# Designing a minibinder for an FeS cluster biogenesis protein

A lone cysteine, in a loop dotted with glycines, marks one side of the binding site on this FeS cluster biogenesis domain-containing protein from Bacillaceae. The site also takes in a short helical stretch. All structures and binding effects here are computed, and none has been tested experimentally.

Target sequence: MKVTITKSAAEVLNKKIGDQQGYLKIQYVTEGLACGSGIPTLLFISSKDETKDVLFETSFRPVIVEKSQMINFDEDLTIDYSDSVNSFQLKSPQQIVNGRMSFIM

Starting design, a 70-residue minibinder: QLELIYLYSEELIKMIRRIIAVARKIRYYAGGGYYGRYLYYYYRYEFRKMVRQFFRRLAKFLRLLREALQ

The predicted pose of the binder on its target:
């Protein structure tokens, strides 16, 4: 599994995070059955779980994903930012996984 | 990896439970009512999407199992 952060996404994340210590995390959120199969969300968290989380290096900050949730994602993921919709996006070569991905601090 | 096979099987089981829950909502709203028509078609669309995603994830799991046998 490979995670890429685009330059535009990194610039927006840098503005929001600044010098804060922490980890970027992609998580499927399945709360409230209205989401159906779950929705990928981008989190900024203070600590990682050494037993449950896997870390992926990027050109900006490392991104973590829970081991159990890796089956839910395509092999190659890109975190992008779209100025036209003013939102983060999670993409793969096969599909747009989430075209309006929330960023939660 | 036996750990990864276990973790993925649990994730797939959770997805089956969510699919069943959506199927129950489809049955509930099939009876009609003011909001039932909209939600009936909404959950039918979600159900079809969830089933397709389930089989895609199941295919990944089966590849993991096949690699473990080699």
């Amino acid at each position: 599994m490979k995670v890429t952060i685009t330059k535009s996404a990194a610039e927006v994340l840098n503005k929001k995070i600044g010098d804060q210590q922490g980890y970027l995390k992609i998580q499927y959120v399945t709360e409230g059955l209205a989401c159906g199969s779950g929705i990928p969300t981008l989190l900024f968290i203070s600590s990682k779980d050494e037993t449950k989380d896997v870390l992926f290096e990027t050109s900006f900050r490392p991104v973590i994903v829970e081991k159990s949730q890796m089956i839910n994602f395509d092999e190659d993921l890109t975190i992008d930012y779209s100025d036209s919709v003013n939102s983060f996006q999670l993409k793969s070569p096969q599909q747009i996984v989430n075209g309006r991905m929330s960023f939660i601090m | 990896q036996l750990e990864l096979i276990y973790l993925y099987s649990e994730e797939l089981i959770k997805m089956i439970r969510r699919i069943i829950a959506v199927a129950r909502k489809i049955r509930y709203y099939a009876g009609g009512g003011y909001y039932g028509r909209y939600l009936y078609y909404y959950y039918r669309y979600e159900f079809r999407k969830m089933v397709r995603q389930f089989f895609r994830r199941l295919a990944k799991f089966l590849r993991l199992l096949r690699e473990a046998l080699q």

At the outset, the binder's first helix lays L7, Y8, E11 and L12 along the target's helical patch of K67, S68, M70, I71 and N72. From its second helix, R57 and K60 reach the same patch, while M50 meets G36 and S37, just after the target's cysteine, C35. Every mutation is in the binder, and each variant is built from and compared with the best design so far.

## The helical patch and its edges

Problem 1. What happens with E11D in the first helix and K49L and R56F in the second?

Solution. Predicted affinity decreases sharply, and the model cannot place the binder reliably. Previously, E11 hydrogen-bonded to target N72, K49 grazed target S37, and R56 formed a salt bridge with target D74. Aspartate has less reach than glutamate and phenylalanine cannot form a salt bridge, so either change could contribute.

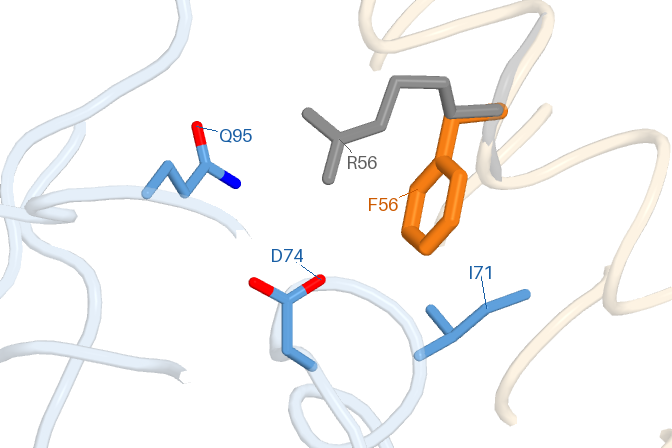
R56F, with the variant laid onto the earlier pose, showing the old side chain in gray, the new one in orange and target I71, D74 and Q95 in blue. Throughout, dashed lines are the polar contacts of just the one model drawn; only those that persist from model to model count as bonds in the text.

Problem 2. How does the binder fare with Y8W and E46L, one in each helix?

Solution. It comes out ahead in the prediction and becomes the best design so far. W8 keeps the tyrosine's contacts with target S68, M70 and I71 and adds a hydrogen bond to the target's K67 backbone, consistent with an indole that offers both a broad face and an NH donor. L46 rests against target G36, which glutamate only brushed. Binder R18 gains bonds to the loop backbone, while E11 loses its bond to target N72. Either mutation could account for the gain.

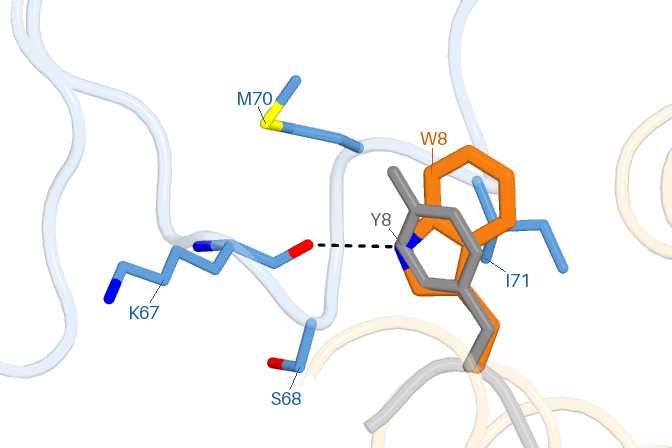
Y8W beside target K67, S68, M70 and I71.

## The cysteine loop and the flanks

Problem 3. What follows from S9G and M15K in the first helix, together with L46E?

Solution. Predicted affinity decreases. K15 hydrogen-bonds to the backbone of target S37, which methionine scarcely reached, but E46 gives up leucine's close fit against target G36. Binder A21 and K25 also leave target L33. Position 9 has no lasting target contact, although glycine there may loosen the helix.

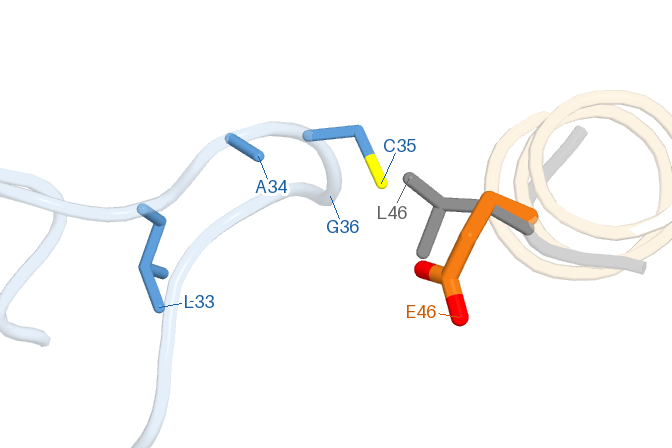
L46E with target L33, A34, C35 and G36.

Problem 4. What do L46V and Q53S, both in the second helix, do?

Solution. This variant falls behind in the prediction. Valine only skims target C35, whereas leucine lay against target G36, and serine loses glutamine's hydrogen bond to target S37. Binder R18 also loses backbone bonds. The shorter side chains probably leave the loop less well supported.

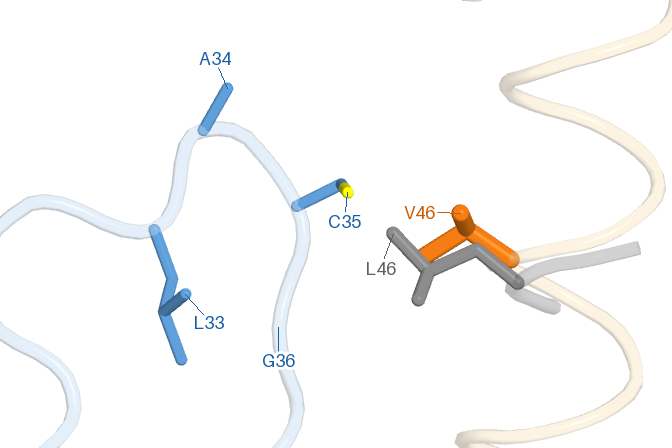
L46V with target L33, A34, C35 and G36.

Problem 5. How do L4K and E11M in the first helix combine with Y43F in the second?

Solution. The variant lands far behind in the prediction, with no dependable binding position. L4 was at the fringe of target K67, where a lysine would bring like charges together. E11 lay against target S68 and I71, and methionine removes its carboxylate. Y43 had no consistent contact. The cause cannot be pinned on one mutation.

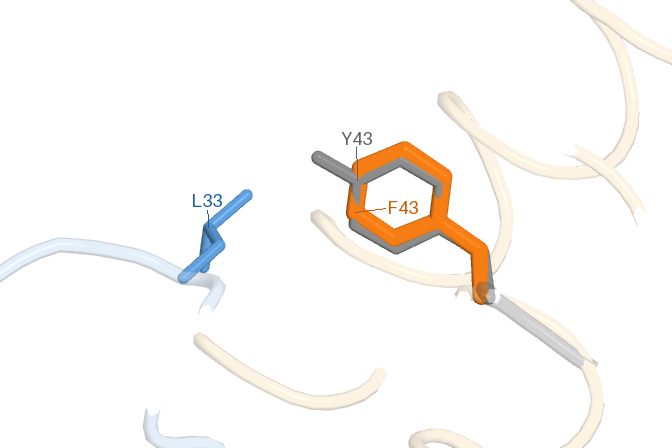
Y43F near target L33, with the variant laid onto the earlier pose.

Problem 6. What is the effect of E3N, near the binder's N-terminus, with L46I?

Solution. Predicted affinity is essentially unchanged, and the variant is not kept. N3 loses the salt bridge to target K67, and I46 only brushes the loop where leucine sat against target G36. Neither contact appears essential, perhaps because a salt bridge at the edge of an interface competes with water.

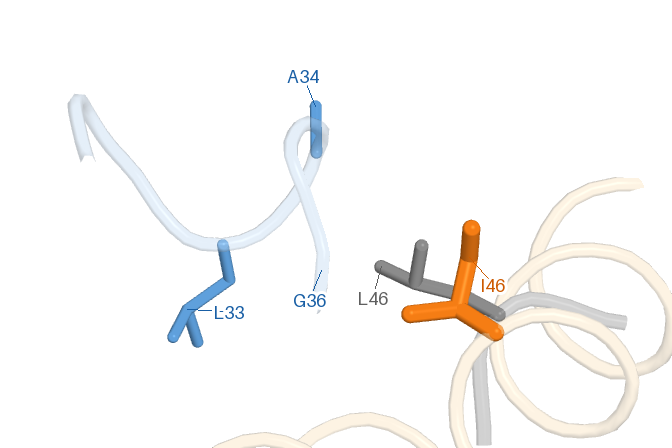
L46I with target L33, A34 and G36.

## Between the target's N72 and S37

Problem 7. What happens when M15K and L46E are joined by R57A in the second helix?

Solution. Predicted affinity increases, and all three mutations carry forward. A57 gives up arginine's hydrogen bonds to target Y28 and N72 but stays against target I71. K15 now bonds to target N72, while E46 and binder K49 bond to target S37, although binder R18 loses backbone bonds.

M15K and L46E came out behind alongside S9G, so context matters. Removing the arginine may make room for K15, but keeping binder S9 could also explain the difference.

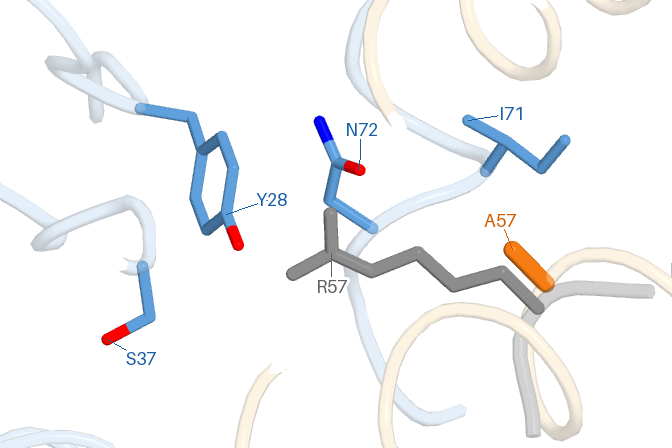
R57A among target Y28, S37, I71 and N72.

Problem 8. How does the design respond to E11G in the first helix with K49S and K60Y in the second?

Solution. Predicted affinity drops steeply, and no trustworthy complex emerges. Glycine removes the side chain that met target S68 and I71, and serine may be too short to replace K49's bond to target S37. K60 donated hydrogen bonds to the target backbone at M70 and F73. Carbonyls near the end of a helix suit lysine's flexible, positive tip, which tyrosine probably cannot imitate.

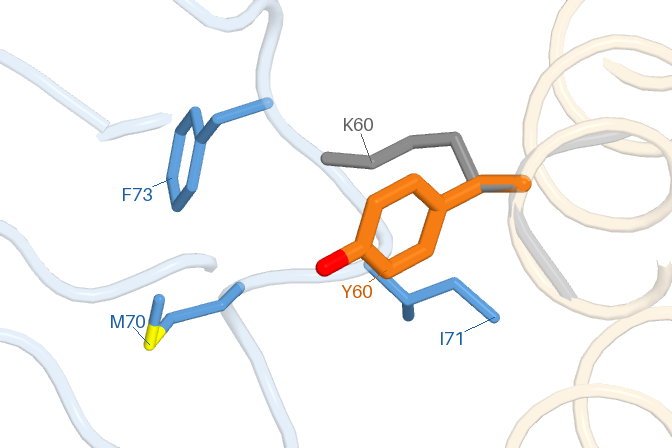
K60Y near target M70, I71 and F73, with the variant laid onto the earlier pose.

Problem 9. What comes of I26V in the first helix and Q53E in the second?

Solution. The pair comes out ahead in the prediction, giving a new best design so far. Q53 bonded to target Y28, whereas E53 bonds to target S37, whose hydroxyl suits a carboxylate. Binder E46 and K49 lose bonds to that serine, though E46 still holds its backbone. Binder E11 regains target N72, and R18 settles against target C35 and bonds to the G36 backbone. Position 26 stays off the interface, making Q53E the likelier but unproven cause.

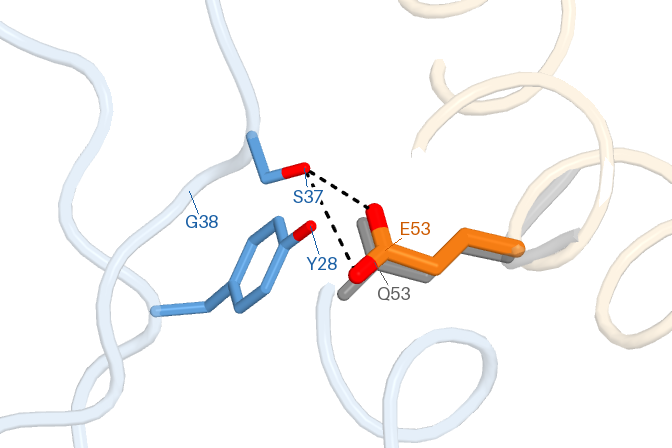
Q53E with target Y28, S37 and G38.

## The binder's contact face and its surroundings

Problem 10. What do Y34L and R48E in the second helix change?

Solution. The prediction stays about level, and neither mutation is kept. Neither position maintains contact with the target before or after, which probably explains why even a charge reversal is tolerated.

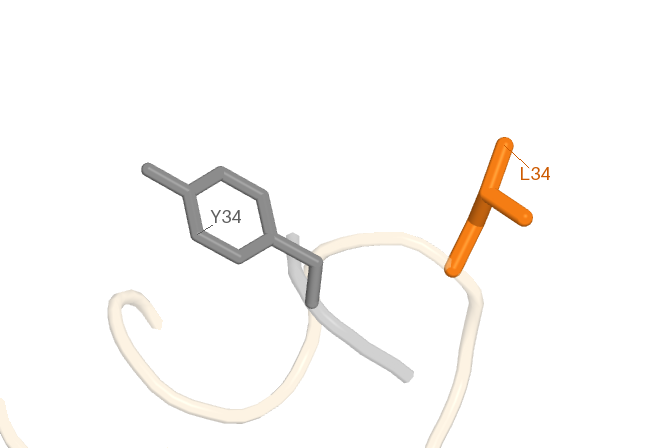
Y34L, with the old binder laid onto the new pose and no target residue close enough to draw.

Problem 11. What results from E11D with the second-helix mutations E53K and F61L?

Solution. Predicted affinity decreases greatly. D11 still meets target I71 but no longer bonds to target N72. K53 loses the bond to target S37, and L61 loses phenylalanine's faint contact with target I71. Shortening one acid and reversing the charge of another plausibly disrupts the polar contacts on both sides of the site.

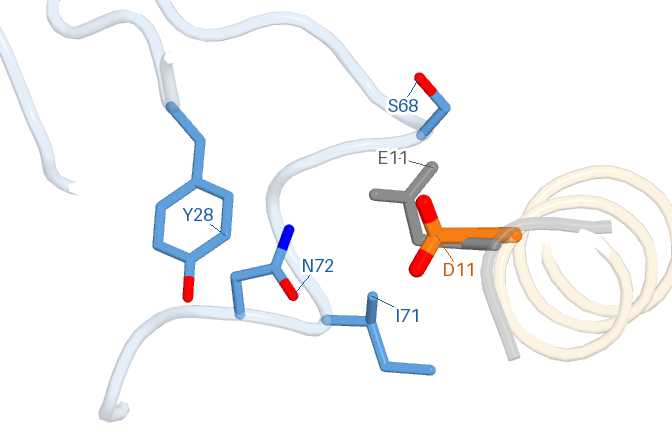
E11D with target Y28, S68, I71 and N72.

Problem 12. How do L7A, E11A and R18K, all along the first helix, perform?

Solution. They finish far behind in the prediction. A7 still meets target S68, but A11 loses target I71 and N72, and binder W8 slips off target S68. R18 lay against target T30 and C35 and bonded to the backbone of L33 and G36, while K18 only grazes the loop. Charge alone seems a poor substitute for arginine's broad guanidinium group, though the alanines may share the blame.

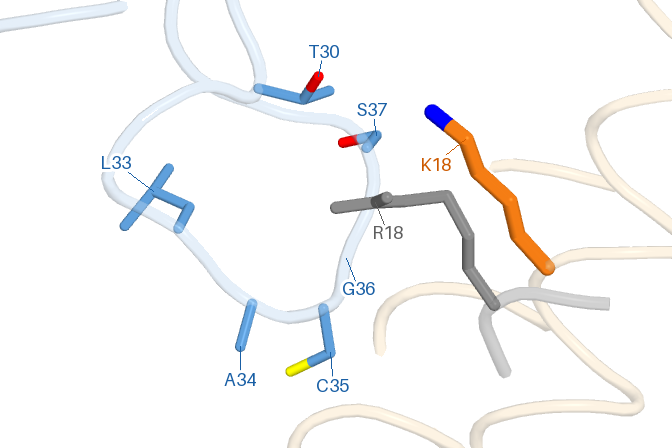
R18K beside target T30 and the loop from L33 to S37.

Problem 13. What about K15Y and R18L, a turn apart in the first helix?

Solution. A large decrease in predicted affinity follows, and the binder's placement becomes uncertain. Tyrosine replaces the lysine that bonded to target N72, and leucine's side chain cannot donate arginine's hydrogen bonds to the loop backbone. Both polar parts of the target probably lose a suitable partner.

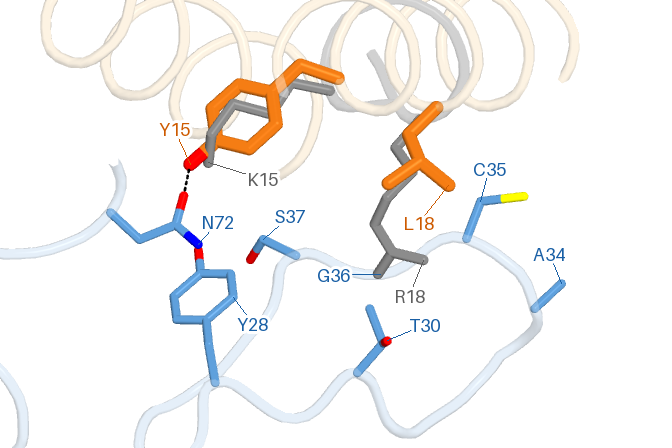
R18L and K15Y with target Y28, T30, C35, G36, S37 and N72.

Problem 14. What happens when Y38R and F55R put arginines in the second helix?

Solution. Predicted affinity holds about steady, and the best design so far stays. Neither the aromatic residues nor the arginines engage the target consistently, so the added charge apparently has little to act on.

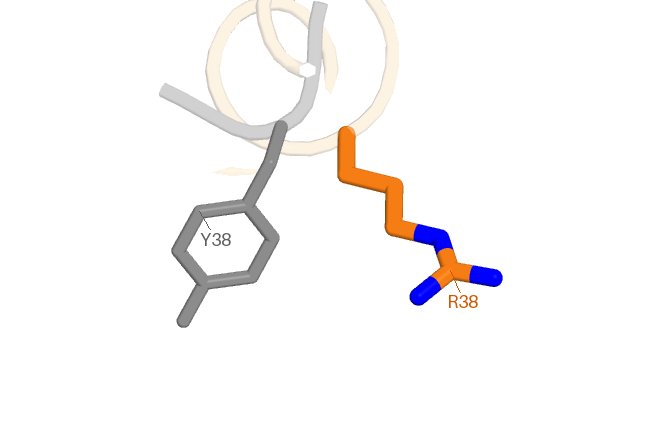
Y38R, with no target residue close enough to draw.

Problem 15. How do E11L and V22D in the first helix affect the design?

Solution. It comes out far behind in the prediction, without a reliable docked arrangement. Leucine might preserve E11's contact with target I71 but cannot hydrogen-bond to target N72. V22 rested against target C35, a fairly nonpolar neighbor that probably suits valine better than charged aspartate.

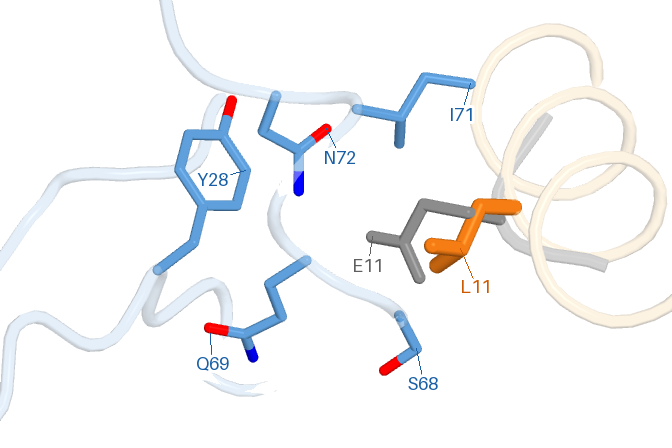
E11L with target Y28, S68, Q69, I71 and N72.

## Along the second helix

Problem 16. What is the effect of R56Y and A57W, combined with R18V in the first helix?

Solution. Predicted affinity falls a long way. Y56 gains a hydrogen bond to target D74, where arginine only grazed target Q95, and W57 meets target I71 as alanine did. However, V18 loses all of arginine's lasting contacts, and binder M50 leaves target S37. The weaker hold on the loop likely outweighs the new bond, and tryptophan's bulk may add to the cost.

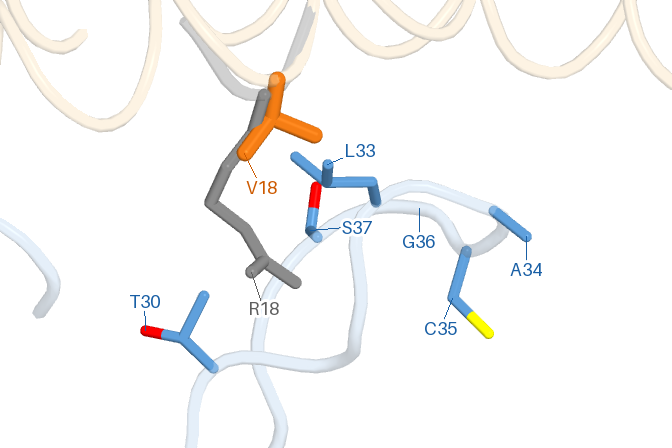
R18V beside target T30 and the loop from L33 to S37.

Problem 17. What do Y43L, E46D and F61Y do together?

Solution. The variant trails in the prediction. L43 loses tyrosine's contact with target C35, as does binder R18. The shorter D46 meets that cysteine and bonds to the target backbone at G36 instead of S37, while position 61 still only brushes target I71. The rearranged contacts seem to fit the loop less well.

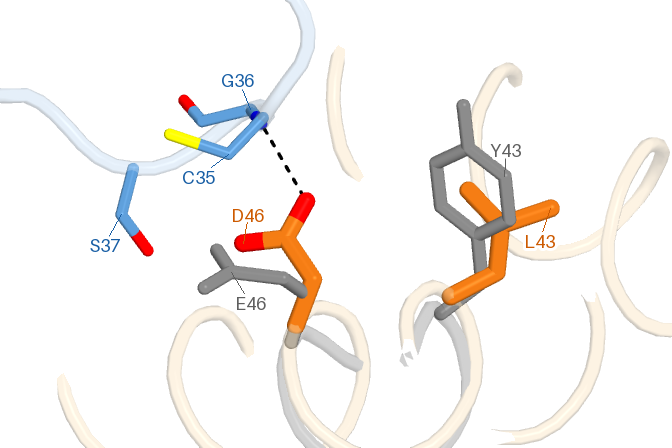
E46D and Y43L with target C35, G36 and S37.

Problem 18. Where do Y43F, A57V and K60E leave the design?

Solution. It ends up far behind in the prediction and binds in a different modeled orientation. V57 and E60 lose the target, while position 43 moves from target C35 to M70 and I71. Glutamate cannot donate lysine's hydrogen bonds to the target's I71 and F73 backbone, which may help explain the shift.

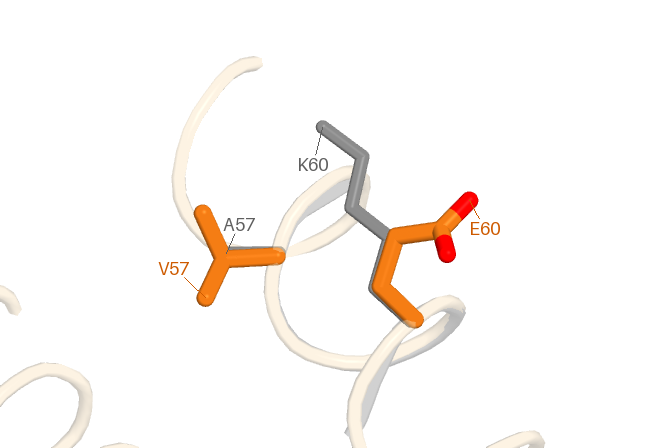
K60E and A57V, with the old binder laid onto the new pose and no target residue close enough to draw.

## The whole interface

Variant 9 is the overall best, far ahead of the start in the prediction and with a confidently modeled interface. It carries Y8W, M15K, I26V, Q53E and R57A, and position 46 has returned to its original glutamate.

Final design: QLELIYLWSEELIKKIRRIIAVARKVRYYAGGGYYGRYLYYYYRYEFRKMVREFFRALAKFLRLLREALQ

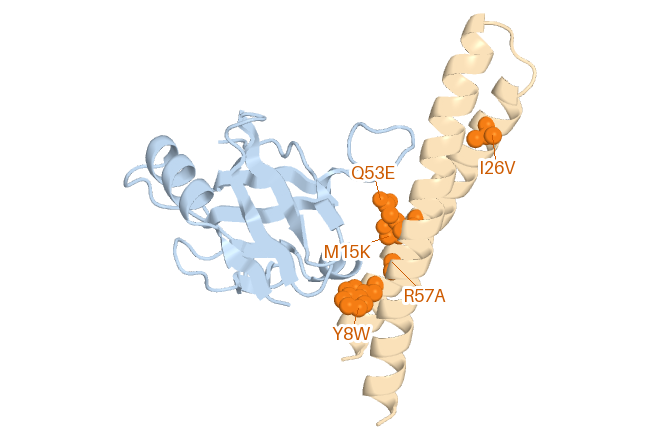
The final complex, with the target in pale blue, the binder in pale orange and side chains that differ from the start as orange spheres.

## What this target wants

At the helical patch, the predictions favor surrounding target I71 with tryptophan at binder position 8, leucine at 12 and a small alanine at 57. Glutamate at 11 and lysine at 15 pair with target N72, and lysine at 60 bonds to the nearby backbone.

At the cysteine loop, they favor arginine at binder position 18 to hold the backbone, with V22 and Y43 against target C35. Methionine at 50 and glutamates at 46 and 53 engage target S37. Binder positions 34, 38, 48 and 55 appear tolerant.

The predictions argue most strongly against replacing binder E11, R18 or K60: every variant that does so falls far behind, although each also carries other mutations. They also discourage shortening position 46 to valine or aspartate, putting serine or lysine at 53, and placing an acid at 22, with the same caution that none of these changes appears alone.